An antibody Fv against the copper resistance protein NlpE

Our starting design is an antibody Fv that lies across strands and loops of NlpE from Bacteroidia, reaching it with both VH and VL.

The target sequence is MKQKLFLPILLIAVLFSACKKESTNDKQSEHSDSVIAVIHGSDSTTTAKTTIDWEGEYKGILPCEDCDGMEISLTLNFDYTFSQSISYIGKGGPYESQGNFEWGGSENIIVLKFEDGSQAKYLVSEEMITLLDENGERQGDEYVLRK

The starting Fv is VH: EVQLVQSGPELKKPGASVKVSCKASGYTPFVYTMNWVRQAPGQGLEWMGWINDPNEPPTYADDFKGRFVFSLDTSVSTAYLQISSLKAEDTAVYYCERLFPISNWGQGTLVTVSS VL: DIQVTQSPSSLSASVGDRVTITCITSTDIKLLANWYQQKPGKVPKLLISGTKNLLPGVPSRFSGSGSGTDFTLTISSLQPEDVATYYCLQYNPYSKTFGQGTKVEIK

The two are predicted to dock like this:
């Protein structure tokens, strides 16, 4: 866990470059565990943004080191705004927040920009979004919010 | 539990530089924003700016553009505040603050600049 | 930058009194206001986020209200442990500004 946090975003960029060089196109996998790119590899017509019904409300309980879990309801809107309700199980809530999001990761990742300057990155796939760590990497199946 | 531990107090002369560290411990599942806040003796809190990515420019409040530089070293989970060309009016306690998952403050670092 | 004016700059009240601290911003910040408490010799502590959301462990005698340019922190029944300086913070996107603070004392 801490070692993944120490793998900087720079390392990811280097790996992408190496993958581009070796695979002749972004390793699908790159999208690699992207539900959308699995069949065709990565191209602009088969991204989560263009092919998935990503608008709507996603819910789940994410891990929390200093609480029993973070109960999250996250709503994505077509105008690229979002709203979030979060409760810290055993601590307090719900706390409401909001902001705008942008597409990244070749249109498979959304970057939520909260009004206080904080961010969250989610990989978008069918009926679910997966919270990525600060380096843009997956953290495991317990980091999923579902429609 | 997330803890922010800052480097110890500094005594400097005008014109010198100082680098304050803020080491985060504990797990965070979100990309966090590290805020820097200044409090001169007997004065209120001043937000200086924030940094959330070592590869993107930090955000600085207007009064802190210039001699104040934020940086991150994610390999050691540490944020830094560097102040160059120190002036007597830079004498203050400097705090780091992190909002996610729950708001937490460093213990503060007293920087004293005396001629 | 958005200007934040906090009033009063200090106040003295008796235990059990209702205390009200106000924060006026130079532009509409919607609900993007936080309240902080700093007890003498201590680091600041976030009490209320997003105008009205009490943080864990904050006594229910604290409440926040307002919107737009006018915001209020209320302590319904002042207690000795509430002696502190209180700060509002606006965080209308990508910018933050503290009010100058309100020192609260017991008479």
């Amino acid at each position: 866990m801490k070692q993944k946090l120490f793998l900087p975003i720079l390392l990811i960029a280097v790996l992408f470059s190496a993958c581009k060089k070796e695979s002749t196109n972004d390793k699908q996998s790159e999208h690699s565990d992207s539900v959308i790119a699995v069949i065709h590899g990565s191209d602009s017509t088969t991204t989560a943004k263009t092919t998935i019904d990503w608008e709507g409300e996603y819910k789940g309980i994410l891990p929390c080191e200093d609480c029993d879990g973070m109960e999250i309801s996250l709503t994505l809107n077509f105008d690229y705004t979002f709203s979030q309700s979060i409760s810290y199980i055993g601590k307090g809530g719900p706390y409401e927040s909001q902001g705008n999001f942008e597409w990244g990761g070749s249109e498979n990742i959304i970057v939520l920009k909260f009004e206080d300057g904080s961010q969250a990155k989610y990989l978008v796939s069918e009926e679910m979004i997966t919270l990525l760590d600060e380096n843009g990497e997956r953290q495991g199946d317990e980091y999923v919010l579902r429609k | 539990e997330v803890q922010l531990v800052q480097s110890g107090p500094e005594l400097k002369k005008p014109g010198a530089s100082v680098k304050v560290s803020c080491k985060a411990s504990g797990y965070t599942p979100f990309v966090y924003t590290m805020n820097w806040v200044r409090q001169a003796p007997g004065q209120g809190l001043e937000w200086m700016g924030w940094i959330n990515d070592p590869n993107e420019p930090p955000t600085y409040a207007d009064d802190f553009k210039g001699r104040f530089v934020f940086s991150l070293d994610t390999s050691v989970s540490t944020a830094y505040l560097q102040i160059s060309s120190l002036k007597a009016e830079d004498t203050a306690v400097y705090y780091c603050e992190r909002l996610f998952p729950i708001s937490n403050w460093g213990q503060g670092t007293l920087v004293t600049v005396s001629s | 930058d958005i200007q934040v004016t906090q009033s009063p700059s200090s106040l003295s009240a008796s235990v059990g009194d209702r205390v009200t601290i106000t924060c006026i911003t130079s532009t509409d910040i919607k609900l993007l206001a936080n309240w902080y408490q700093q007890k003498p010799g201590k680091v600041p502590k976030l009490l209320i986020s997003g105008t009205k959301n009490l943080l864990p462990g904050v006594p229910s005698r604290f409440s926040g209200s307002g919107s737009g340019t006018d915001f209020t922190l209320t302590i319904s029944s002042l207690q000795p442990e509430d002696v502190a300086t209180y700060y509002c913070l606006q965080y209308n996107p990508y910018s933050k500004t503290f009010g100058q603070g309100t020192k609260v004392e017991i008479k």

All structures and outcomes here are computed predictions, and none is a laboratory measurement. Numbering runs sequentially along each chain, without antibody conventions. Binder residues carry VH or VL, and unlabelled residues are the target's.

At the outset, the first VH loop stretches from Glu65 across Met70 and Leu131 to Gln119. Residues from both chains surround the target's acidic loop at Glu115 and Asp116, while the second VL loop rests on Tyr95. Each design is compared with the best so far, the reference, which for now is this one.

We begin with VH Gly26→Val + VL Leu32→Ile. The glycine grazes Glu65, and the leucine packs against Glu115. The pair is predicted to leave the Fv about as able to bind. The pose shifts, VL Ile32 finds no steady partner, and some packing on Asp116 goes, apparently at little cost. We keep the reference.

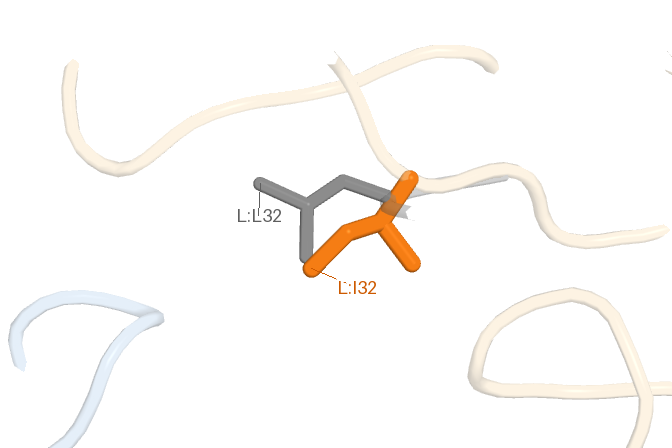
VL Leu32→Ile, with the old binder laid onto the new pose and no target residue near enough to draw; close-ups show old side chains gray, new ones orange and target residues blue. The close-ups each come from a single predicted structure, whose polar contacts are dashed; the description keeps to bonds found in a majority of the models.

Next comes VH Tyr27→His + VH Tyr32→Asp. VH Tyr27 packs against Glu65 and hydrogen-bonds to it and Gln139, while VH Tyr32 has no steady contact. Affinity is estimated to be lower than the reference's, and no reliable pose emerges. An added carboxylate may suit this acidic surface poorly, though either swap could be responsible.

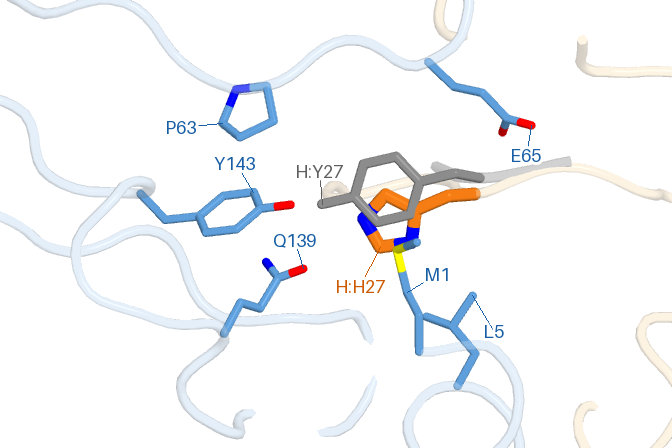
VH Tyr27→His, laid onto the earlier pose, near Pro63, Glu65, Gln139 and Tyr143.

Now take VL Leu54→Val + VL Tyr91→Arg. The leucine's backbone hydrogen-bonds to Tyr95, and the tyrosine lies against Glu115 and Asp116. This design is expected to bind far less avidly, and its placement is uncertain. Arginine complements those acids in charge, but may not replace a ring's packing.

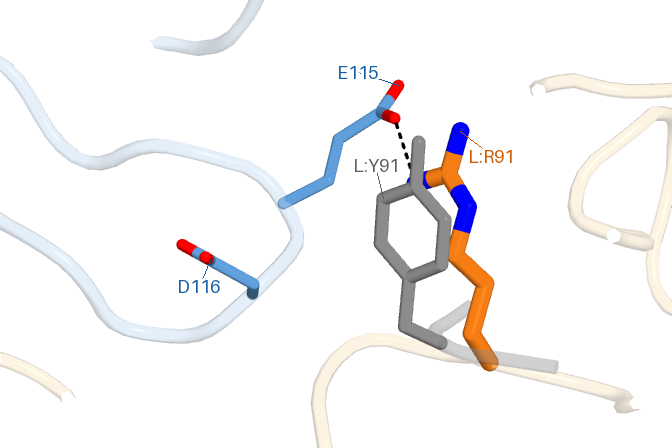
VL Tyr91→Arg beside Glu115 and Asp116.

In VH Phe30→Ile + VL Lys30→Glu, the phenylalanine touches Met70, Ala120 and Leu131, and the lysine has no steady partner. The swaps are predicted to leave the Fv better able to bind, and this becomes the reference. VH Ile30 keeps Met70, while VL Glu30 remains unengaged. The pose shifts, giving up some hydrogen bonds but bringing VH Val31 against Phe114 and Ser118. A smaller hydrophobe may let the loop settle, though this pair alone cannot show that.

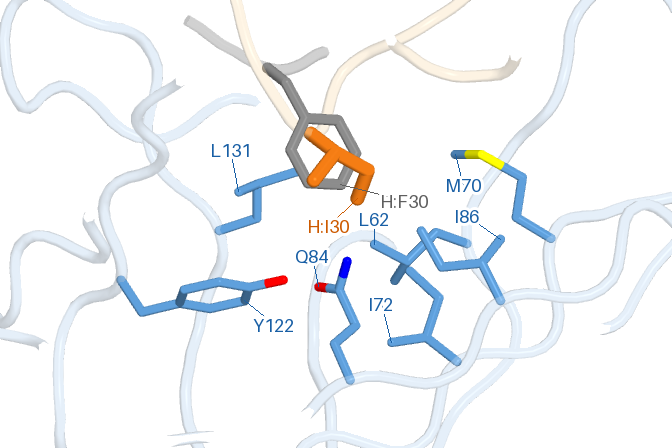
VH Phe30→Ile among Leu62, Met70, Ile72 and Leu131.

VH Val31→Asn + VH Thr59→Asn changes that valine on Phe114 and Ser118, along with a threonine lacking steady contacts. Estimated affinity falls far below the reference's, with no dependable pose. An amide may sit poorly against Phe114, but we cannot separate the swaps.

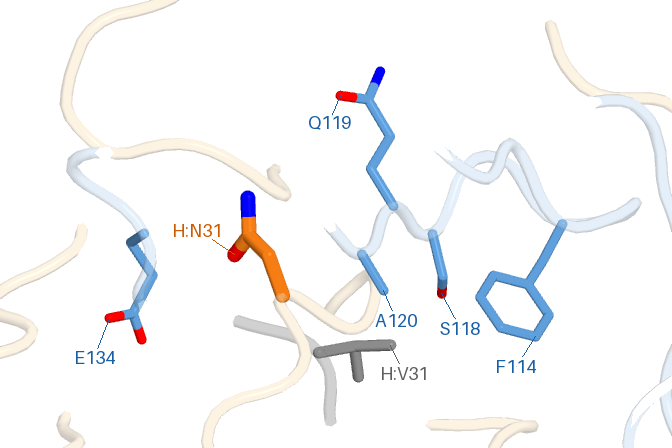
VH Val31→Asn near Phe114, Ser118 and Gln119.

VL Lys96→Glu alters a lysine that forms a salt bridge with Asp116. The design is expected to bind much less avidly, and it has no convincing pose. Presumably, attraction to the aspartate has become repulsion.

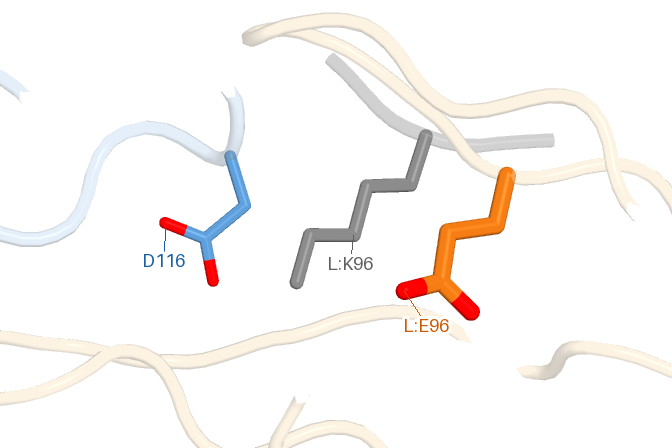
VL Lys96→Glu beside Asp116.

With VH Val31→Ile we return to the valine on Phe114 and Ser118. The Fv is predicted to remain about as able to bind. Isoleucine keeps the same partners, and neighbouring VH Ile30 picks up Leu131. The extra carbon seems to fit without helping, so the valine stays.

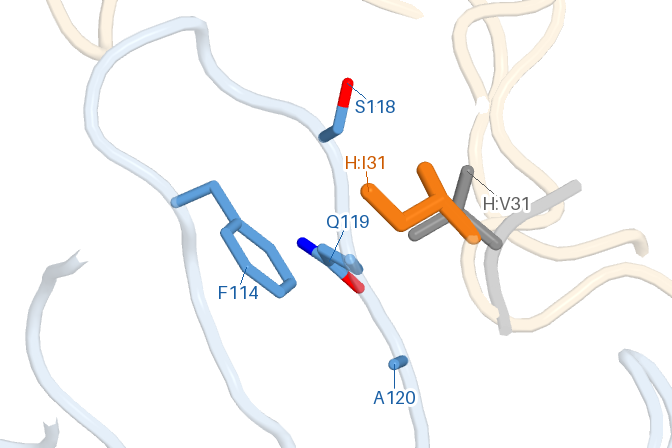
VH Val31→Ile near Phe114, Ser118, Gln119 and Ala120.

Consider VH Pro29→Tyr + VH Leu99→Arg. The proline only brushes Leu131 and Gln139, and the leucine packs against Asp116. Affinity is estimated to be much lower, and the pose is unresolved. Both swaps add bulk, so crowding is plausible, as is a changed loop shape.

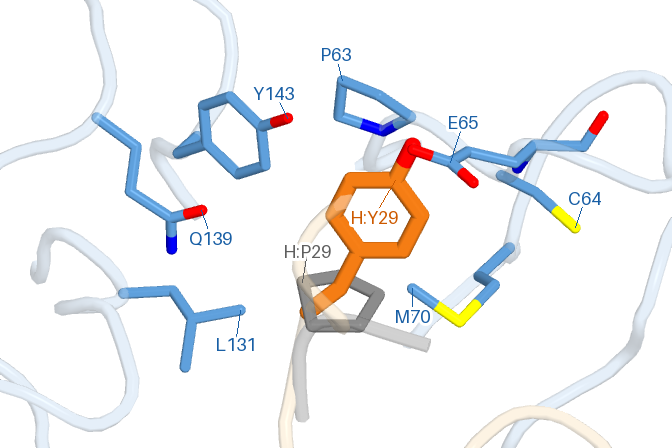
VH Pro29→Tyr near Glu65, Met70, Leu131, Gln139 and Tyr143.

In VL Leu55→Tyr + VL Pro93→Gln, the leucine skims Tyr95 and the proline rests on Glu115. This design is predicted to bind more avidly, and it becomes the reference. VL Tyr55 now packs against Tyr95. VL Gln93 hydrogen-bonds to Asn100 and the backbone of Lys113 and Phe114, and lies against Glu115 and Gly117. Either the aromatic pairing or the new polar contacts could explain the gain.

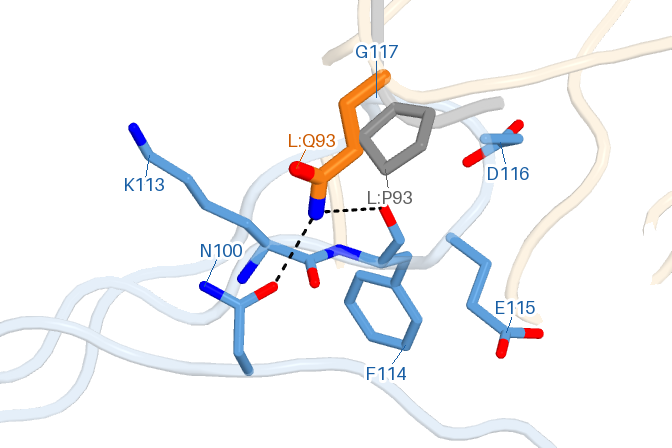
VL Pro93→Gln near Asn100 and the stretch from Lys113 to Gly117.

VL Tyr55→Gln + VL Gln93→Arg replaces both that ring on Tyr95 and that hydrogen-bonding glutamine. The swaps are expected to leave the Fv far less able to bind. VL Gln55 hardly reaches Tyr95. VL Arg93 keeps the bond to Asn100 and trades its other contacts for a backbone bond with Glu115. Across the interface, VH Thr28 loses Pro63 and Tyr143, so the disturbance seems to spread.

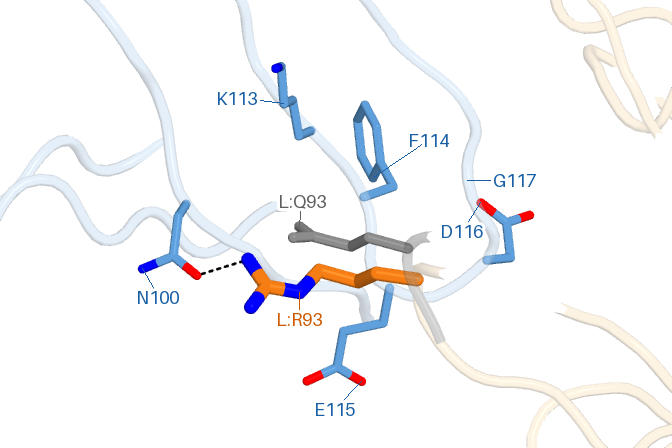
VL Gln93→Arg near Asn100, Lys113, Phe114 and Glu115.

VH Ile30→Phe restores the original residue where isoleucine now touches Met70 and Ile72. Affinity is estimated to be lower than the reference's. The ring packs against Leu131 instead, the pose shifts, and VH Val31 loses Phe114. This lone swap supports the idea that the compact side chain seats the loop better.

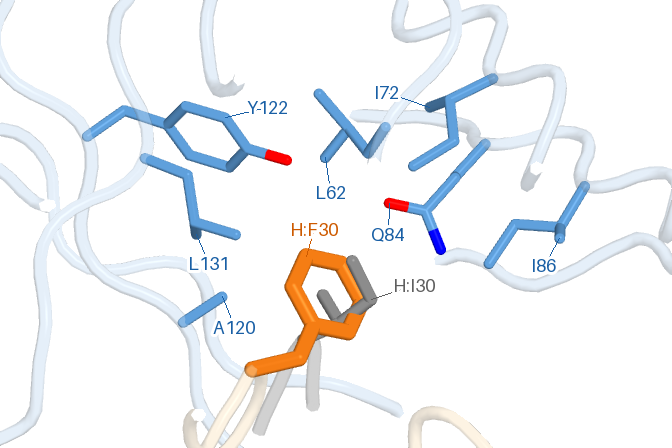
VH Ile30→Phe among Leu62, Ile72, Ala120 and Leu131.

Then we have VH Gly26→Ala + VL Tyr91→Arg, changing a glycine that brushes Glu65 and Asp66, and the tyrosine on Glu115 and Asp116. The design is expected to bind far less avidly, with no trustworthy pose. VH position 26 accepted valine in an earlier pair, so suspicion falls on the arginine.

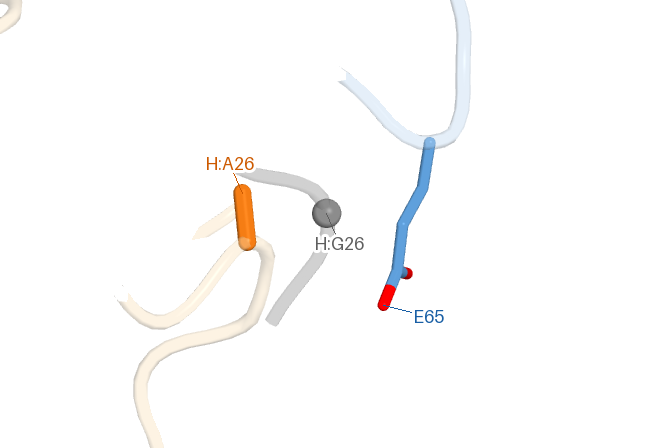
VH Gly26→Ala, laid onto the earlier pose, beside Glu65.

VL Tyr91→Arg + VL Asn92→His combines the same tyrosine swap with a change to its neighbour, which lightly touches Glu115 through Gly117. The Fv is predicted to be much less able to bind, and no clear pose forms. The arginine is the common factor in these losses, although it never appears alone.

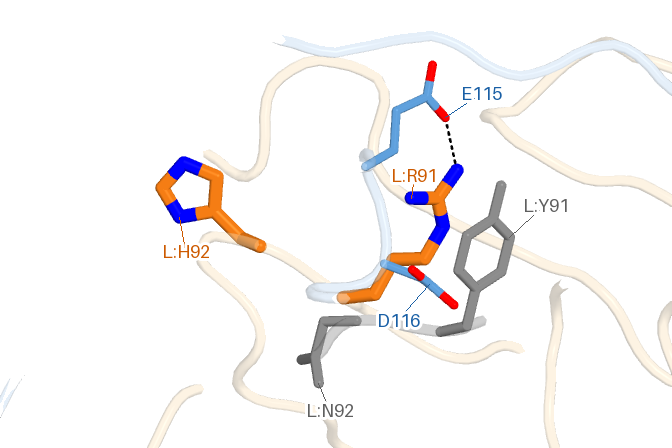
VL Tyr91→Arg + VL Asn92→His beside Glu115 and Asp116.

In VH Val31→Ser + VL Gln93→Arg, the valine packs against Phe114, Ser118 and Gln119, and the glutamine bonds to Asn100 and nearby backbone. Estimated affinity is close to the reference's, and we keep neither swap. VH Ser31 hydrogen-bonds to the backbone of Gln119, perhaps making up for lost packing, while VL Arg93 retains only Asn100. Since arginine is tolerated here, its earlier partner, VL Tyr55→Gln, probably caused that design's drop.

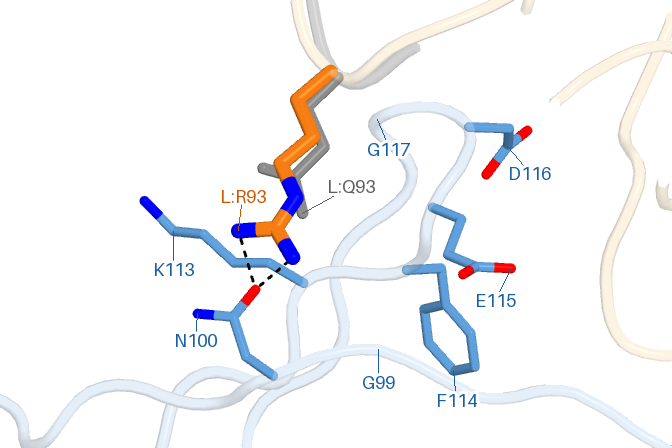
VL Gln93→Arg near Gly99, Asn100 and the stretch from Lys113 to Gly117.

VH Tyr32→Phe removes the hydroxyl from a ring lying against Asp133 and Glu134. This design is expected to bind about as well as the reference, which stands. The packing is preserved, suggesting that the hydroxyl adds little.

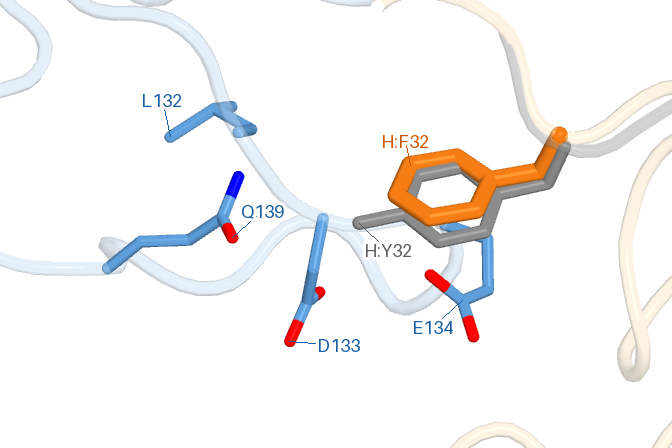
VH Tyr32→Phe near Leu132, Asp133, Glu134 and Gln139.

VL Tyr55→Phe + VL Tyr91→Asn alters the rings on Tyr95 and on the acidic loop. The pair is predicted to leave the Fv far less able to bind, and its position cannot be settled. Phenylalanine keeps an aromatic face, so losing the ring of VL Tyr91 is the likelier cause.

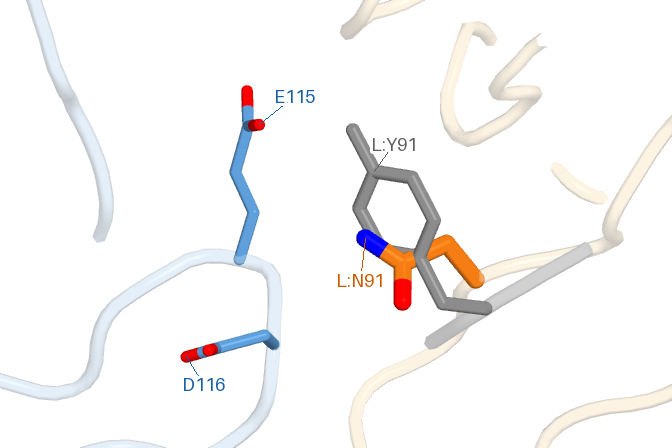
VL Tyr91→Asn beside Glu115 and Asp116.

VH Asn52→Pro changes a residue that by now only grazes Gly117, Ser118 and Gln119. Affinity is estimated to be far higher, making this the reference. The proline itself scarcely touches the target, but VH Glu56 gains a hydrogen bond to Gln119, VH Phe100 packs against Glu115, and VH Pro101 against Phe114. VL Gln93 gives up its bonds to Asn100 and Phe114. Proline restricts the backbone and may hold its loop in a favorable shape, though its own contacts don't explain the gain.

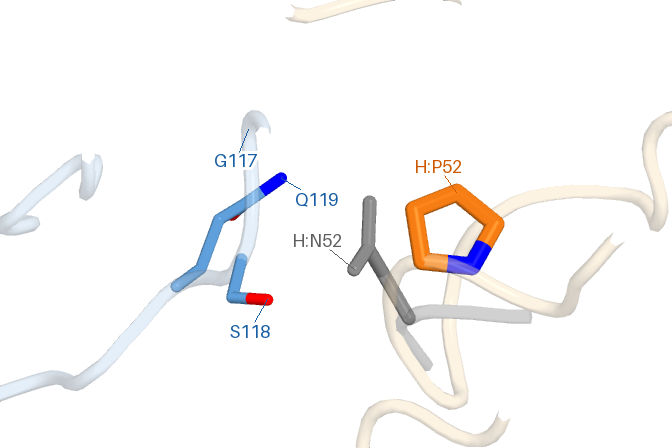
VH Asn52→Pro near Gly117, Ser118 and Gln119.

That design is the best overall, with a confidently modelled interface and predicted binding far better than at the start. It carries VH Phe30→Ile + VH Asn52→Pro + VL Lys30→Glu + VL Leu55→Tyr + VL Pro93→Gln.

Its sequence is VH: EVQLVQSGPELKKPGASVKVSCKASGYTPIVYTMNWVRQAPGQGLEWMGWIPDPNEPPTYADDFKGRFVFSLDTSVSTAYLQISSLKAEDTAVYYCERLFPISNWGQGTLVTVSS VL: DIQVTQSPSSLSASVGDRVTITCITSTDIELLANWYQQKPGKVPKLLISGTKNLYPGVPSRFSGSGSGTDFTLTISSLQPEDVATYYCLQYNQYSKTFGQGTKVEIK

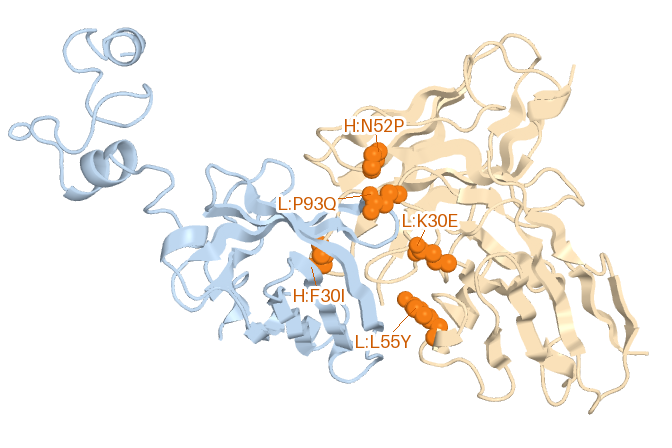
The whole final complex, with the target pale blue, the binder pale orange and side chains that differ from the start as orange spheres.

So what does this target want? At its acidic loop, the predictions favor a positive charge at VL 96 to pair with Asp116 and, judging from paired swaps, tyrosine at VL 91 against Glu115 and Asp116. They favor a compact hydrophobe at VH 30 on Met70, proline at VH 52, and probably an aromatic at VL 55 on Tyr95. VH 31 accepts valine, isoleucine or, in one pairing, serine. VH 32 takes tyrosine or phenylalanine, and VL 93 appears to allow glutamine or arginine. The third VH loop adds hydrophobic packing on Ile86, Tyr88 and Phe114.

The predictions argue against an acid facing Asp116, phenylalanine at VH 30, and giving up the ring at VL 91. Nor do they favor adding arginine simply because the target is acidic: every design with it at VL 91 or VH 99 is expected to bind far more weakly.